A tryptophan on one of its strands was the most distinctive residue of the site chosen on this target, a peptidase inhibitor family I36 protein (the sequence may represent just one domain). The binder was a 67-residue minibinder. All structures and effects on binding described here were a prediction model's presumably reasonable guesses, and none was measured.

Target sequence: MPSRAAAWECDHGWFCAYDGPHGTQRLTAIYPSACGQIVNIGLEGKGDKMSSYWNRSDRAIWFLNWTGSTWDTLFVTGKYGHQYTVPSHADNKIDAIQLHCIP

Starting binder: DKEMEKEIIKLIKHPNPEVREQAIELLKYLREINPSYFSKKSMKVIRKNIENLKKEGIKSIEEILKQ

Predicted starting complex, target first:
């Protein structure tokens, strides 16, 4: 049997998001650029799929839902964070993230 | 900065305790590096809500807000 990829694959300095629970089925890996940049995951066909994440970046992250007219912030996490499950209210709702510079 | 402050203040009042906890951890971090990061008005709002935070077992907020 082929071995499965290890859970929580995420290089230091990156933000990583996963479709599966507990860091499985990585959806995207984002290396920060501009302060306050928004990465629209929905435009890549990956919106509403994030179930877990690991922010190994130096940015604070806003998790955003597109309401049809504006971005709504579902929750936030700090830089260099732990491995997390998306909170239940935001499960299958995250369309984008915003990467903020903080000291 | 003001927009980040407003979003964080909103999220510490969120009905989901996991959301509150992560917002509070970010608030704690920002105040540790700059005690004036949050305005006096914002800190008043935070302190006013401390009872609800305590009832839900968010112990880290007690340490930050007492200081």
């Amino acid at each position: 049997m082929p071995s499965r990829a290890a859970a929580w694959e995420c290089d230091h300095g990156w933000f990583c998001a996963y479709d599966g629970p507990h860091g499985t089925q990585r959806l995207t890996a984002i290396y920060p650029s501009a302060c306050g940049q928004i990465v629209n995951i929905g435009l890549e066909g990956k919106g509403d799929k994030m179930s877990s994440y690991w922010n190994r970046s130096d940015r604070a992250i806003w998790f955003l839902n597109w309401t049809g007219s504006t971005w709504d912030t579902l929750f936030v996490t700090g830089k260099y964070g732990h491995q997390y499950t998306v909170p239940s209210h935001a499960d299958n709702k995250i369309d984008a993230i915003q990467l903020h510079c903080i000291p | 900065d003001k927009e980040m402050e407003k979003e964080i203040i909103k999220l510490i009042k969120h009905p989901n305790p996991e959301v509150r906890e992560q917002a509070i951890e970010l608030l704690k971090y920002l105040r540790e590096i700059n005690p004036s990061y949050f305005s006096k008005k914002s800190m008043k709002v935070i302190r006013k809500n401390i009872e609800n935070l305590k009832k839900e077992g968010i112990k880290s907020i007690e340490e930050i807000l007492k200081q």

That tryptophan, the target's W62, was touched by M4, E7 and I8 from the binder's first helix and by L26 from its second. The first helix also laid L11 against the target's F75 and V76. Along the second, V19 met the target's F75, P87 and H89, Q22 hydrogen-bonded to its Y53 and T77, and Y29, L30 and I33 lay by its C-terminal I102 and P103.

Each variant was built on the best design so far, called the incumbent, and compared with it. All replacements were in the binder.

## Variant 1: N16Y

The binder bearing N16Y was predicted to perform like the incumbent, the starting design. N16, in the loop between the first two helices, had only grazed the target's P87, S88 and H89. Tyrosine rested more fully against S88 and H89, and the binder's E18 came into contact with the target's P87. A ring on the surface of a loop may bury too little to matter, and the replacement was not kept.

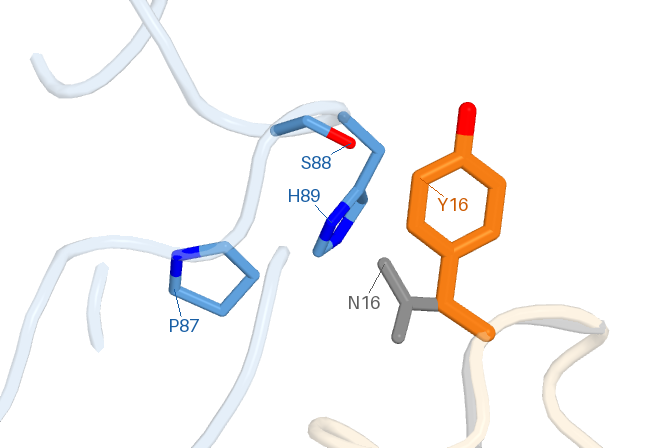
N16Y beside the target's P87, S88 and H89, with the old side chain in gray, the new one in orange and target residues in blue. The close-ups each come from a single predicted structure, whose polar contacts are dashed; only those that persist from model to model count as bonds in the text.

## Variant 2: M4I

In the M4I variant, the modelled bond with the target was stronger than in the incumbent. Methionine, in the first helix, had reached the target's W62, H100 and I102. Isoleucine kept W62 and H100 but gave up I102, and the binder's I8 lost touch with W62, so added contact could not explain the gain. One possibility is that a compact, branched side chain sat more snugly against the rings and had less freedom to lose on binding. This variant became the incumbent.

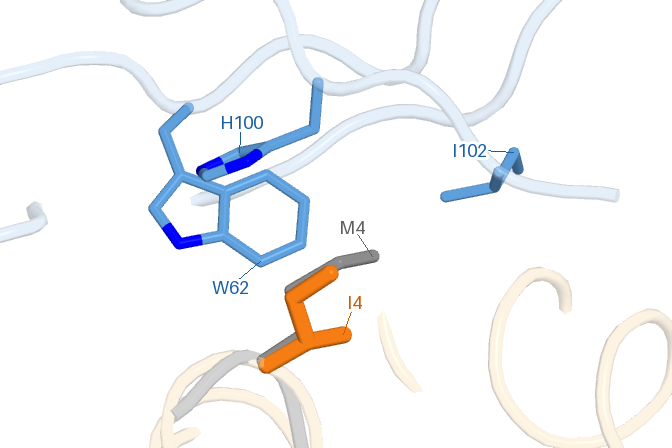
M4I with the target's W62, H100 and I102.

## Variant 3: V19I

The V19I variant was predicted to bind the target worse. In the incumbent, this valine of the second helix lay against the target's F75 and H89. Isoleucine stayed on F75 but exchanged H89 for P87. Both side chains are nonpolar and branched, so the extra carbon may have shifted the fit unfavorably in these surroundings. Valine was retained.

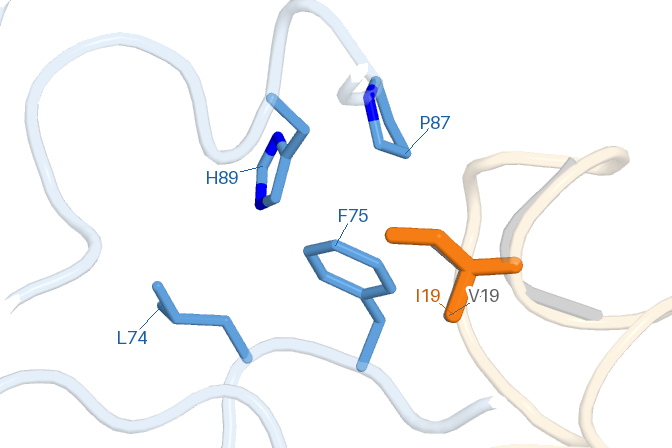
V19I among the target's L74, F75, P87 and H89.

## Variant 4: Q22K

After Q22K, the computed interface was plausibly far less stable. Glutamine, in the second helix, had hydrogen-bonded to the target's Y53 and T77 while leaning on Y84. With lysine, the binder could not be placed reliably, leaving no new contacts to read. An amide can both donate and accept hydrogen bonds, whereas lysine's charged tip only donates and is costly to shield from water, which may have made it a poor match. The variant was dropped.

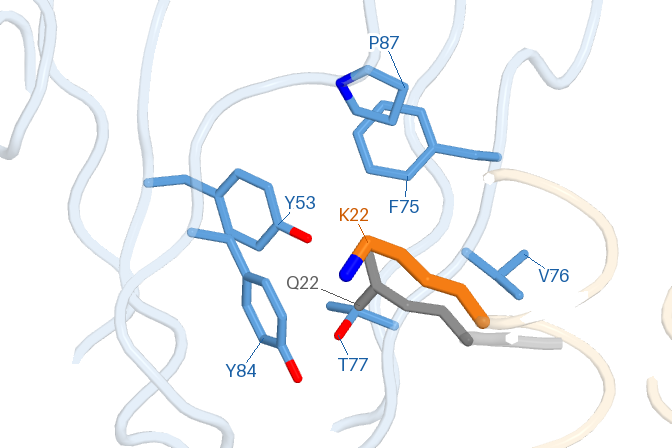
Q22K with the target's Y53, F75, V76, T77, Y84 and P87.

## Variant 5: E18D and Q22A

Versus the incumbent, the combination of E18D and Q22A was expected to bind far worse. Both positions lay in the second helix, where E18 had just brushed the target's P87 and Q22 had engaged its Y53, T77 and Y84. No trustworthy arrangement of the complex emerged. Alanine cannot make glutamine's side-chain hydrogen bonds, and aspartate is shorter than glutamate and less comfortable in a helix. Either or both could have been responsible, and neither was kept.

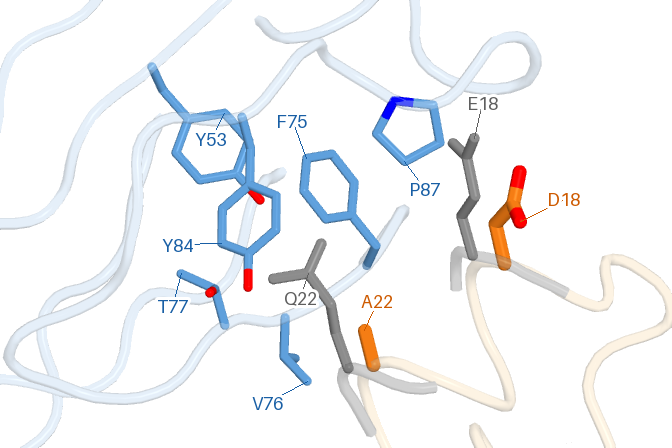
E18D and Q22A near the target's Y53, F75, V76, T77, Y84 and P87.

## Variant 6: L26F

Once L26F was introduced, the design became a much weaker binder in the prediction. Leucine had extended from the second helix onto the target's strand residues A60 and W62. With phenylalanine, the binder's position became uncertain. The ring preserved the nonpolar character, so its greater bulk and flat, rigid shape were the likelier problems. Leucine stayed.

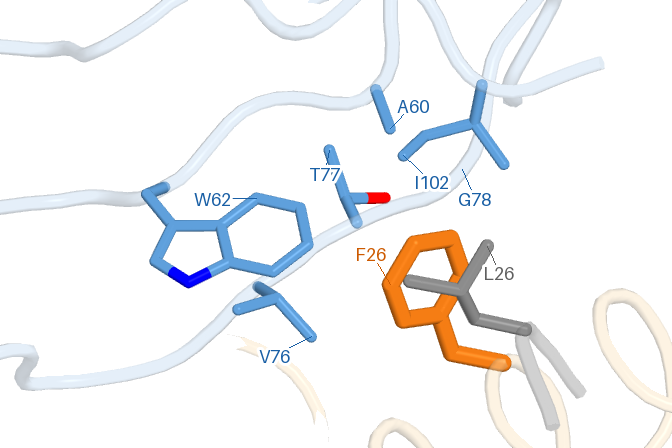
L26F with the target's A60, W62, V76, T77, G78 and I102.

## Variant 7: N16Y with I4 in place

The binder bearing N16Y, now alongside I4, was predicted to perform on a par with the incumbent. Asparagine had skimmed the target's P87, S88 and H89, while tyrosine this time settled against H89 alone. The same neutral result in two backgrounds suggested that this loop position had little use for an aromatic ring. The incumbent was unchanged.

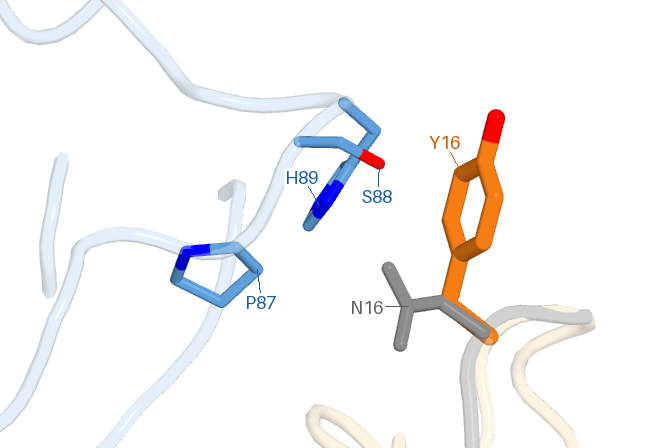
N16Y next to the target's P87, S88 and H89.

## Variant 8: Y29L

In the Y29L variant, the modelled bond with the target was far weaker than in the incumbent. Tyrosine, in the second helix, had lain against the target's K79 and I102 and hydrogen-bonded to both K79 and the backbone of P103. Leucine retained only the packing against K79. Being shorter and without a hydroxyl, it apparently could not tie that loop residue and the target's C-terminal end together on the binder. Tyrosine was retained.

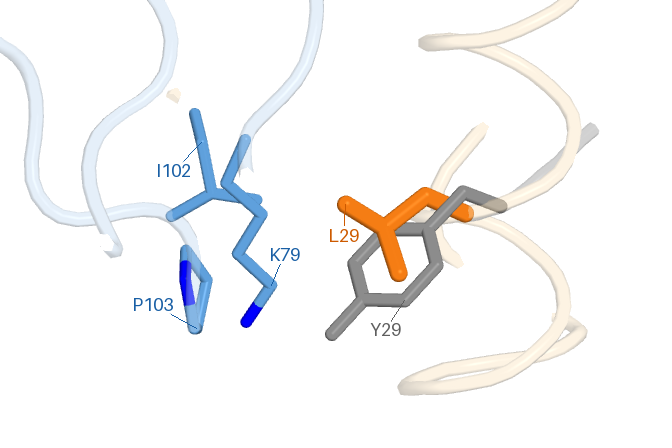
Y29L with the target's K79, I102 and P103.

## Variant 9: V19Q

The V19Q variant was predicted to bind the target much worse. Valine had sat against the rings of the target's F75 and H89, and with glutamine the model found no dependable way to dock the binder. A longer side chain with a polar end probably suited the greasy face of F75 badly, because an amide taken out of water needs new hydrogen-bond partners. The replacement was discarded.

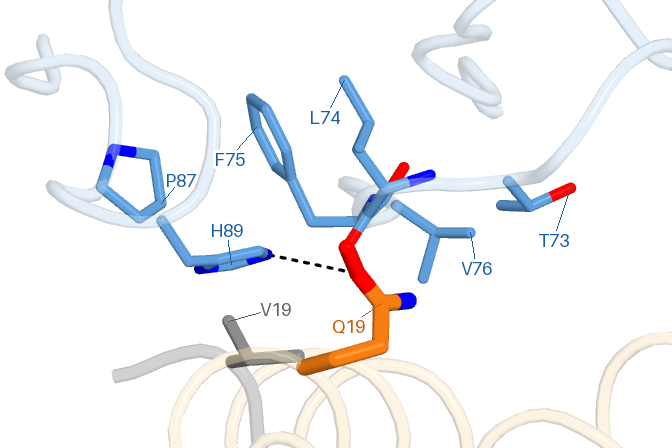
V19Q amid the target's T73, L74, F75, V76, P87 and H89.

## Variant 10: N34V

After N34V, the computed interface was plausibly more stable. Asparagine, in the loop following the second helix, had made no lasting contact with the target. Valine nestled against the target's P103. A proline ring offers a small nonpolar surface, and covering it probably extended the interface at this edge. The variant, carrying I4 and V34, became the incumbent.

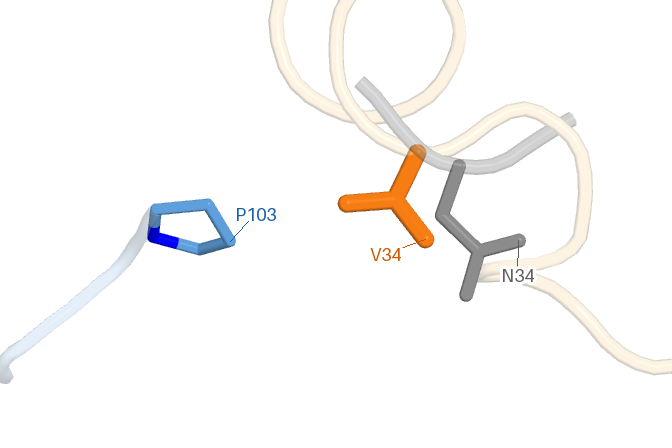
N34V beside the target's P103.

## Variant 11: E3K

Versus the incumbent, E3K was expected to bind about equally well. Glutamate, near the start of the first helix, had no consistent partner on the target, and lysine only glanced off the target's Q98. The indifference to a reversed charge suggested that this position faced mostly solvent. The replacement was not carried forward.

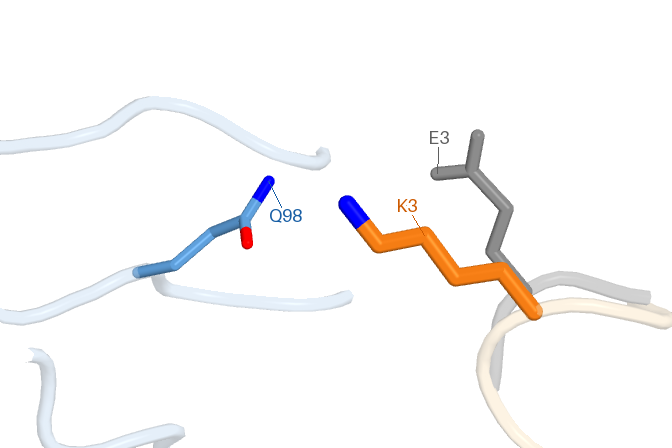
E3K near the target's Q98.

## Variant 12: H14D

Once H14D was introduced, the design became neither a tighter nor a weaker binder in the prediction. Histidine, in the loop between the first two helices, had rested against the target's H89, whereas aspartate made no persistent contact. The meeting of the two histidines therefore seemed to contribute little. H14 stayed in place.

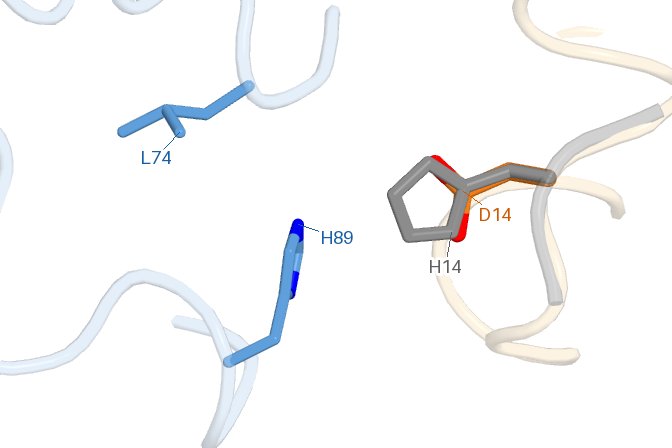
H14D with the target's L74 and H89.

## Variant 13: I4L

The binder bearing I4L was predicted to underperform the incumbent. Leucine touched the target's W62 and H100 just as isoleucine had, and the binder's I8 regained contact with W62. The contacts alone did not account for the decline. Since these side chains are isomers, shape was the likely difference: isoleucine branches next to the backbone, and leucine one carbon farther out. Isoleucine was kept.

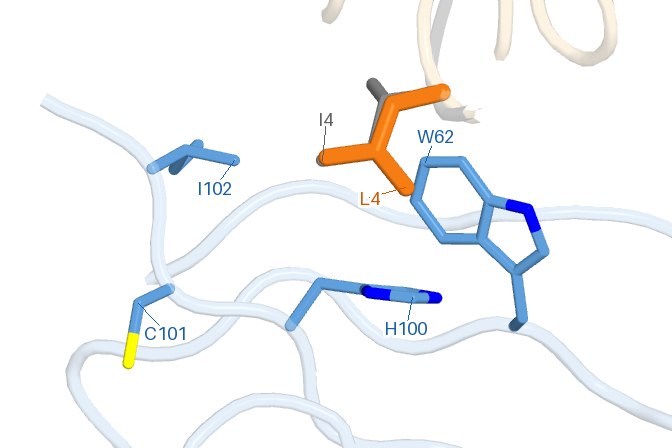
I4L with the target's W62, H100, C101 and I102.

## Variant 14: I4Q

In the I4Q variant, the modelled bond with the target was weaker than in the incumbent. Glutamine preserved the contacts with the target's W62 and H100 and added a hydrogen bond to H100. Elsewhere, the binder's I8 met W62 and its H14 hydrogen-bonded to the target's H89, but its K10 lost a salt bridge with the target's D72.

New hydrogen bonds need not bring a net gain, because polar groups give up bonds with water to form them. Methionine, leucine and glutamine all lack isoleucine's branch next to the backbone, which supported the inference that shape mattered here. I4 remained.

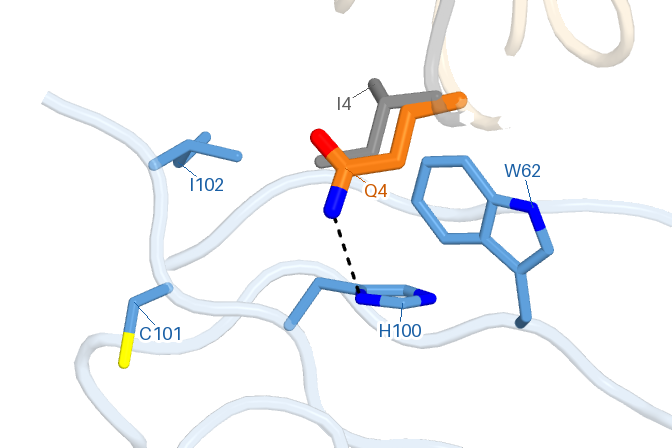
I4Q against the target's W62, H100, C101 and I102.

## Variant 15: E7Q and L30E

The variant with E7Q and L30E was predicted to bind the target far worse. In the first helix, E7 had lain along the target's W62 and hydrogen-bonded to T73, whereas glutamine made only a hydrogen bond to W62. In the second, L30 had covered the target's I102, and glutamate found no stable contact.

The binder's Y29 also lost its hydrogen bond to K79 and its contact with I102, and the salt bridge from the binder's K10 to D72 disappeared. In exchange, the binder's I8 touched W62, and its E25 leaned on and hydrogen-bonded to the target's Y84. A charge beside the nonpolar I102 was a plausible liability, but neither replacement was tested alone, so the blame could not be divided. Both were dropped.

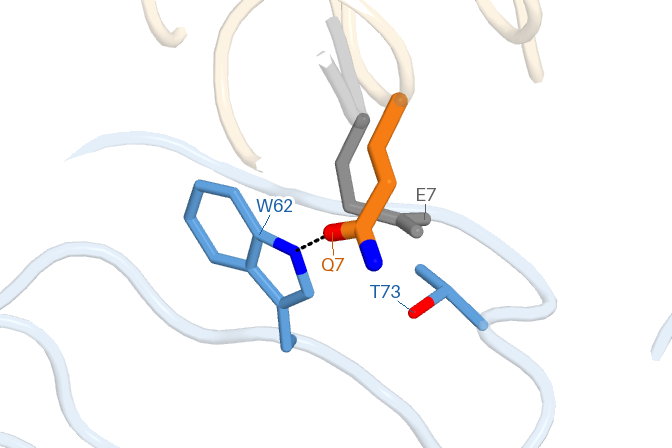
E7Q with the target's W62 and T73.

## Variant 16: E18W and V19I

After E18W and V19I, the computed interface was plausibly more stable. In the second helix, E18 had made only faint contact with the target's P87 and S88, while tryptophan spread across F75, V86, P87 and A90. Position 19 went from touching the target's F75 and H89 to touching F75 alone. The binder's N16 gained a hydrogen bond to the backbone of H89, though its L11 left F75 and its Q22 lost the hydrogen bonds to Y53 and T77.

A broad indole ring is chemically well suited to such a nonpolar patch. However, V19I had been unfavorable by itself in an earlier background and E18W was never tried alone, so the gain could be assigned only to the pair. Both were carried into the new incumbent.

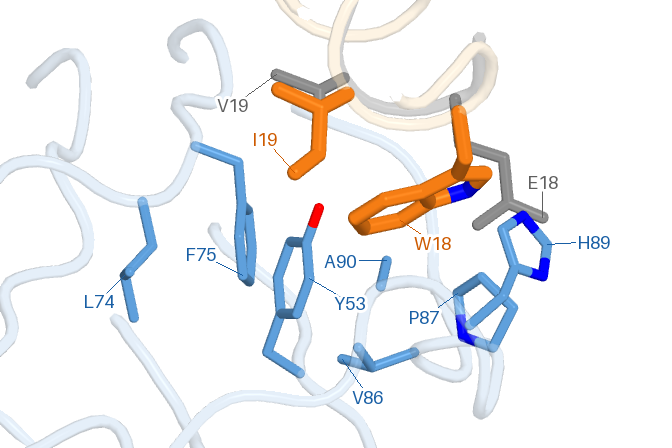
E18W and V19I with the target's Y53, L74, F75, V86, P87, H89 and A90.

## Variant 17: L26Q

Versus the incumbent, L26Q was expected to bind far worse. Leucine, in the second helix, had fitted against the target's A60, W62 and V76, and with glutamine no credible placement of the binder was found. A polar amide was probably a poor partner for this nonpolar cluster. Together with L26F, the result suggested that the position needed both the oiliness and the shape of leucine. The replacement was rejected.

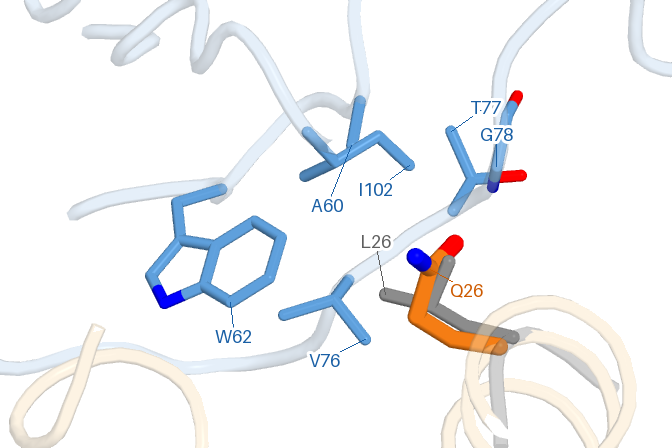
L26Q among the target's A60, W62, V76, T77, G78 and I102.

## What the target asked of a binder

The best design overall was variant 16, which carried M4I, E18W, V19I and N34V. It was predicted to bind far better than the starting design, and its interface was modelled with confidence.

Final binder: DKEIEKEIIKLIKHPNPWIREQAIELLKYLREIVPSYFSKKSMKVIRKNIENLKKEGIKSIEEILKQ

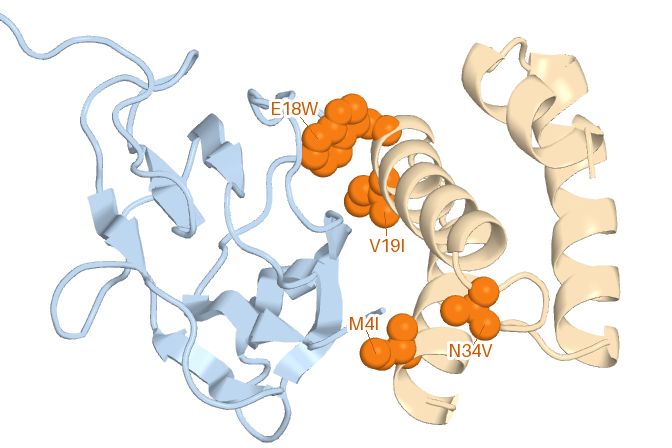
The whole final complex, with the target in pale blue, the binder in pale orange and side chains that differ from the start as orange spheres.

The predictions favored well-fitted aliphatic side chains around the target's W62: isoleucine at binder position 4, which also met H100, and leucine at 26, which also met A60 and V76. Toward the target's C-terminal end, they favored tyrosine at 29, with its hydrogen bonds to K79 and the P103 backbone, and valine at 34 against P103. Over the target's F75, V86, P87 and A90, they favored tryptophan at 18 together with isoleucine at 19.

Glutamine at binder position 22 appeared worth keeping, although the final design held it against the target's Y84 without its earlier hydrogen bonds. The binder's E7, by W62 and T73, and L30, on I102, also appeared worth keeping, on the evidence of a joint replacement. The replacements tried at binder positions 3, 14 and 16 made little predicted difference.

The predictions argued against glutamine at the nonpolar positions 4, 19 and 26, against lysine at 22, and against leucine in place of Y29. Nonpolar character alone was not enough either: leucine at 4 and phenylalanine at 26 were both disfavored, suggesting that side chains had to match this surface in shape as well as in chemistry.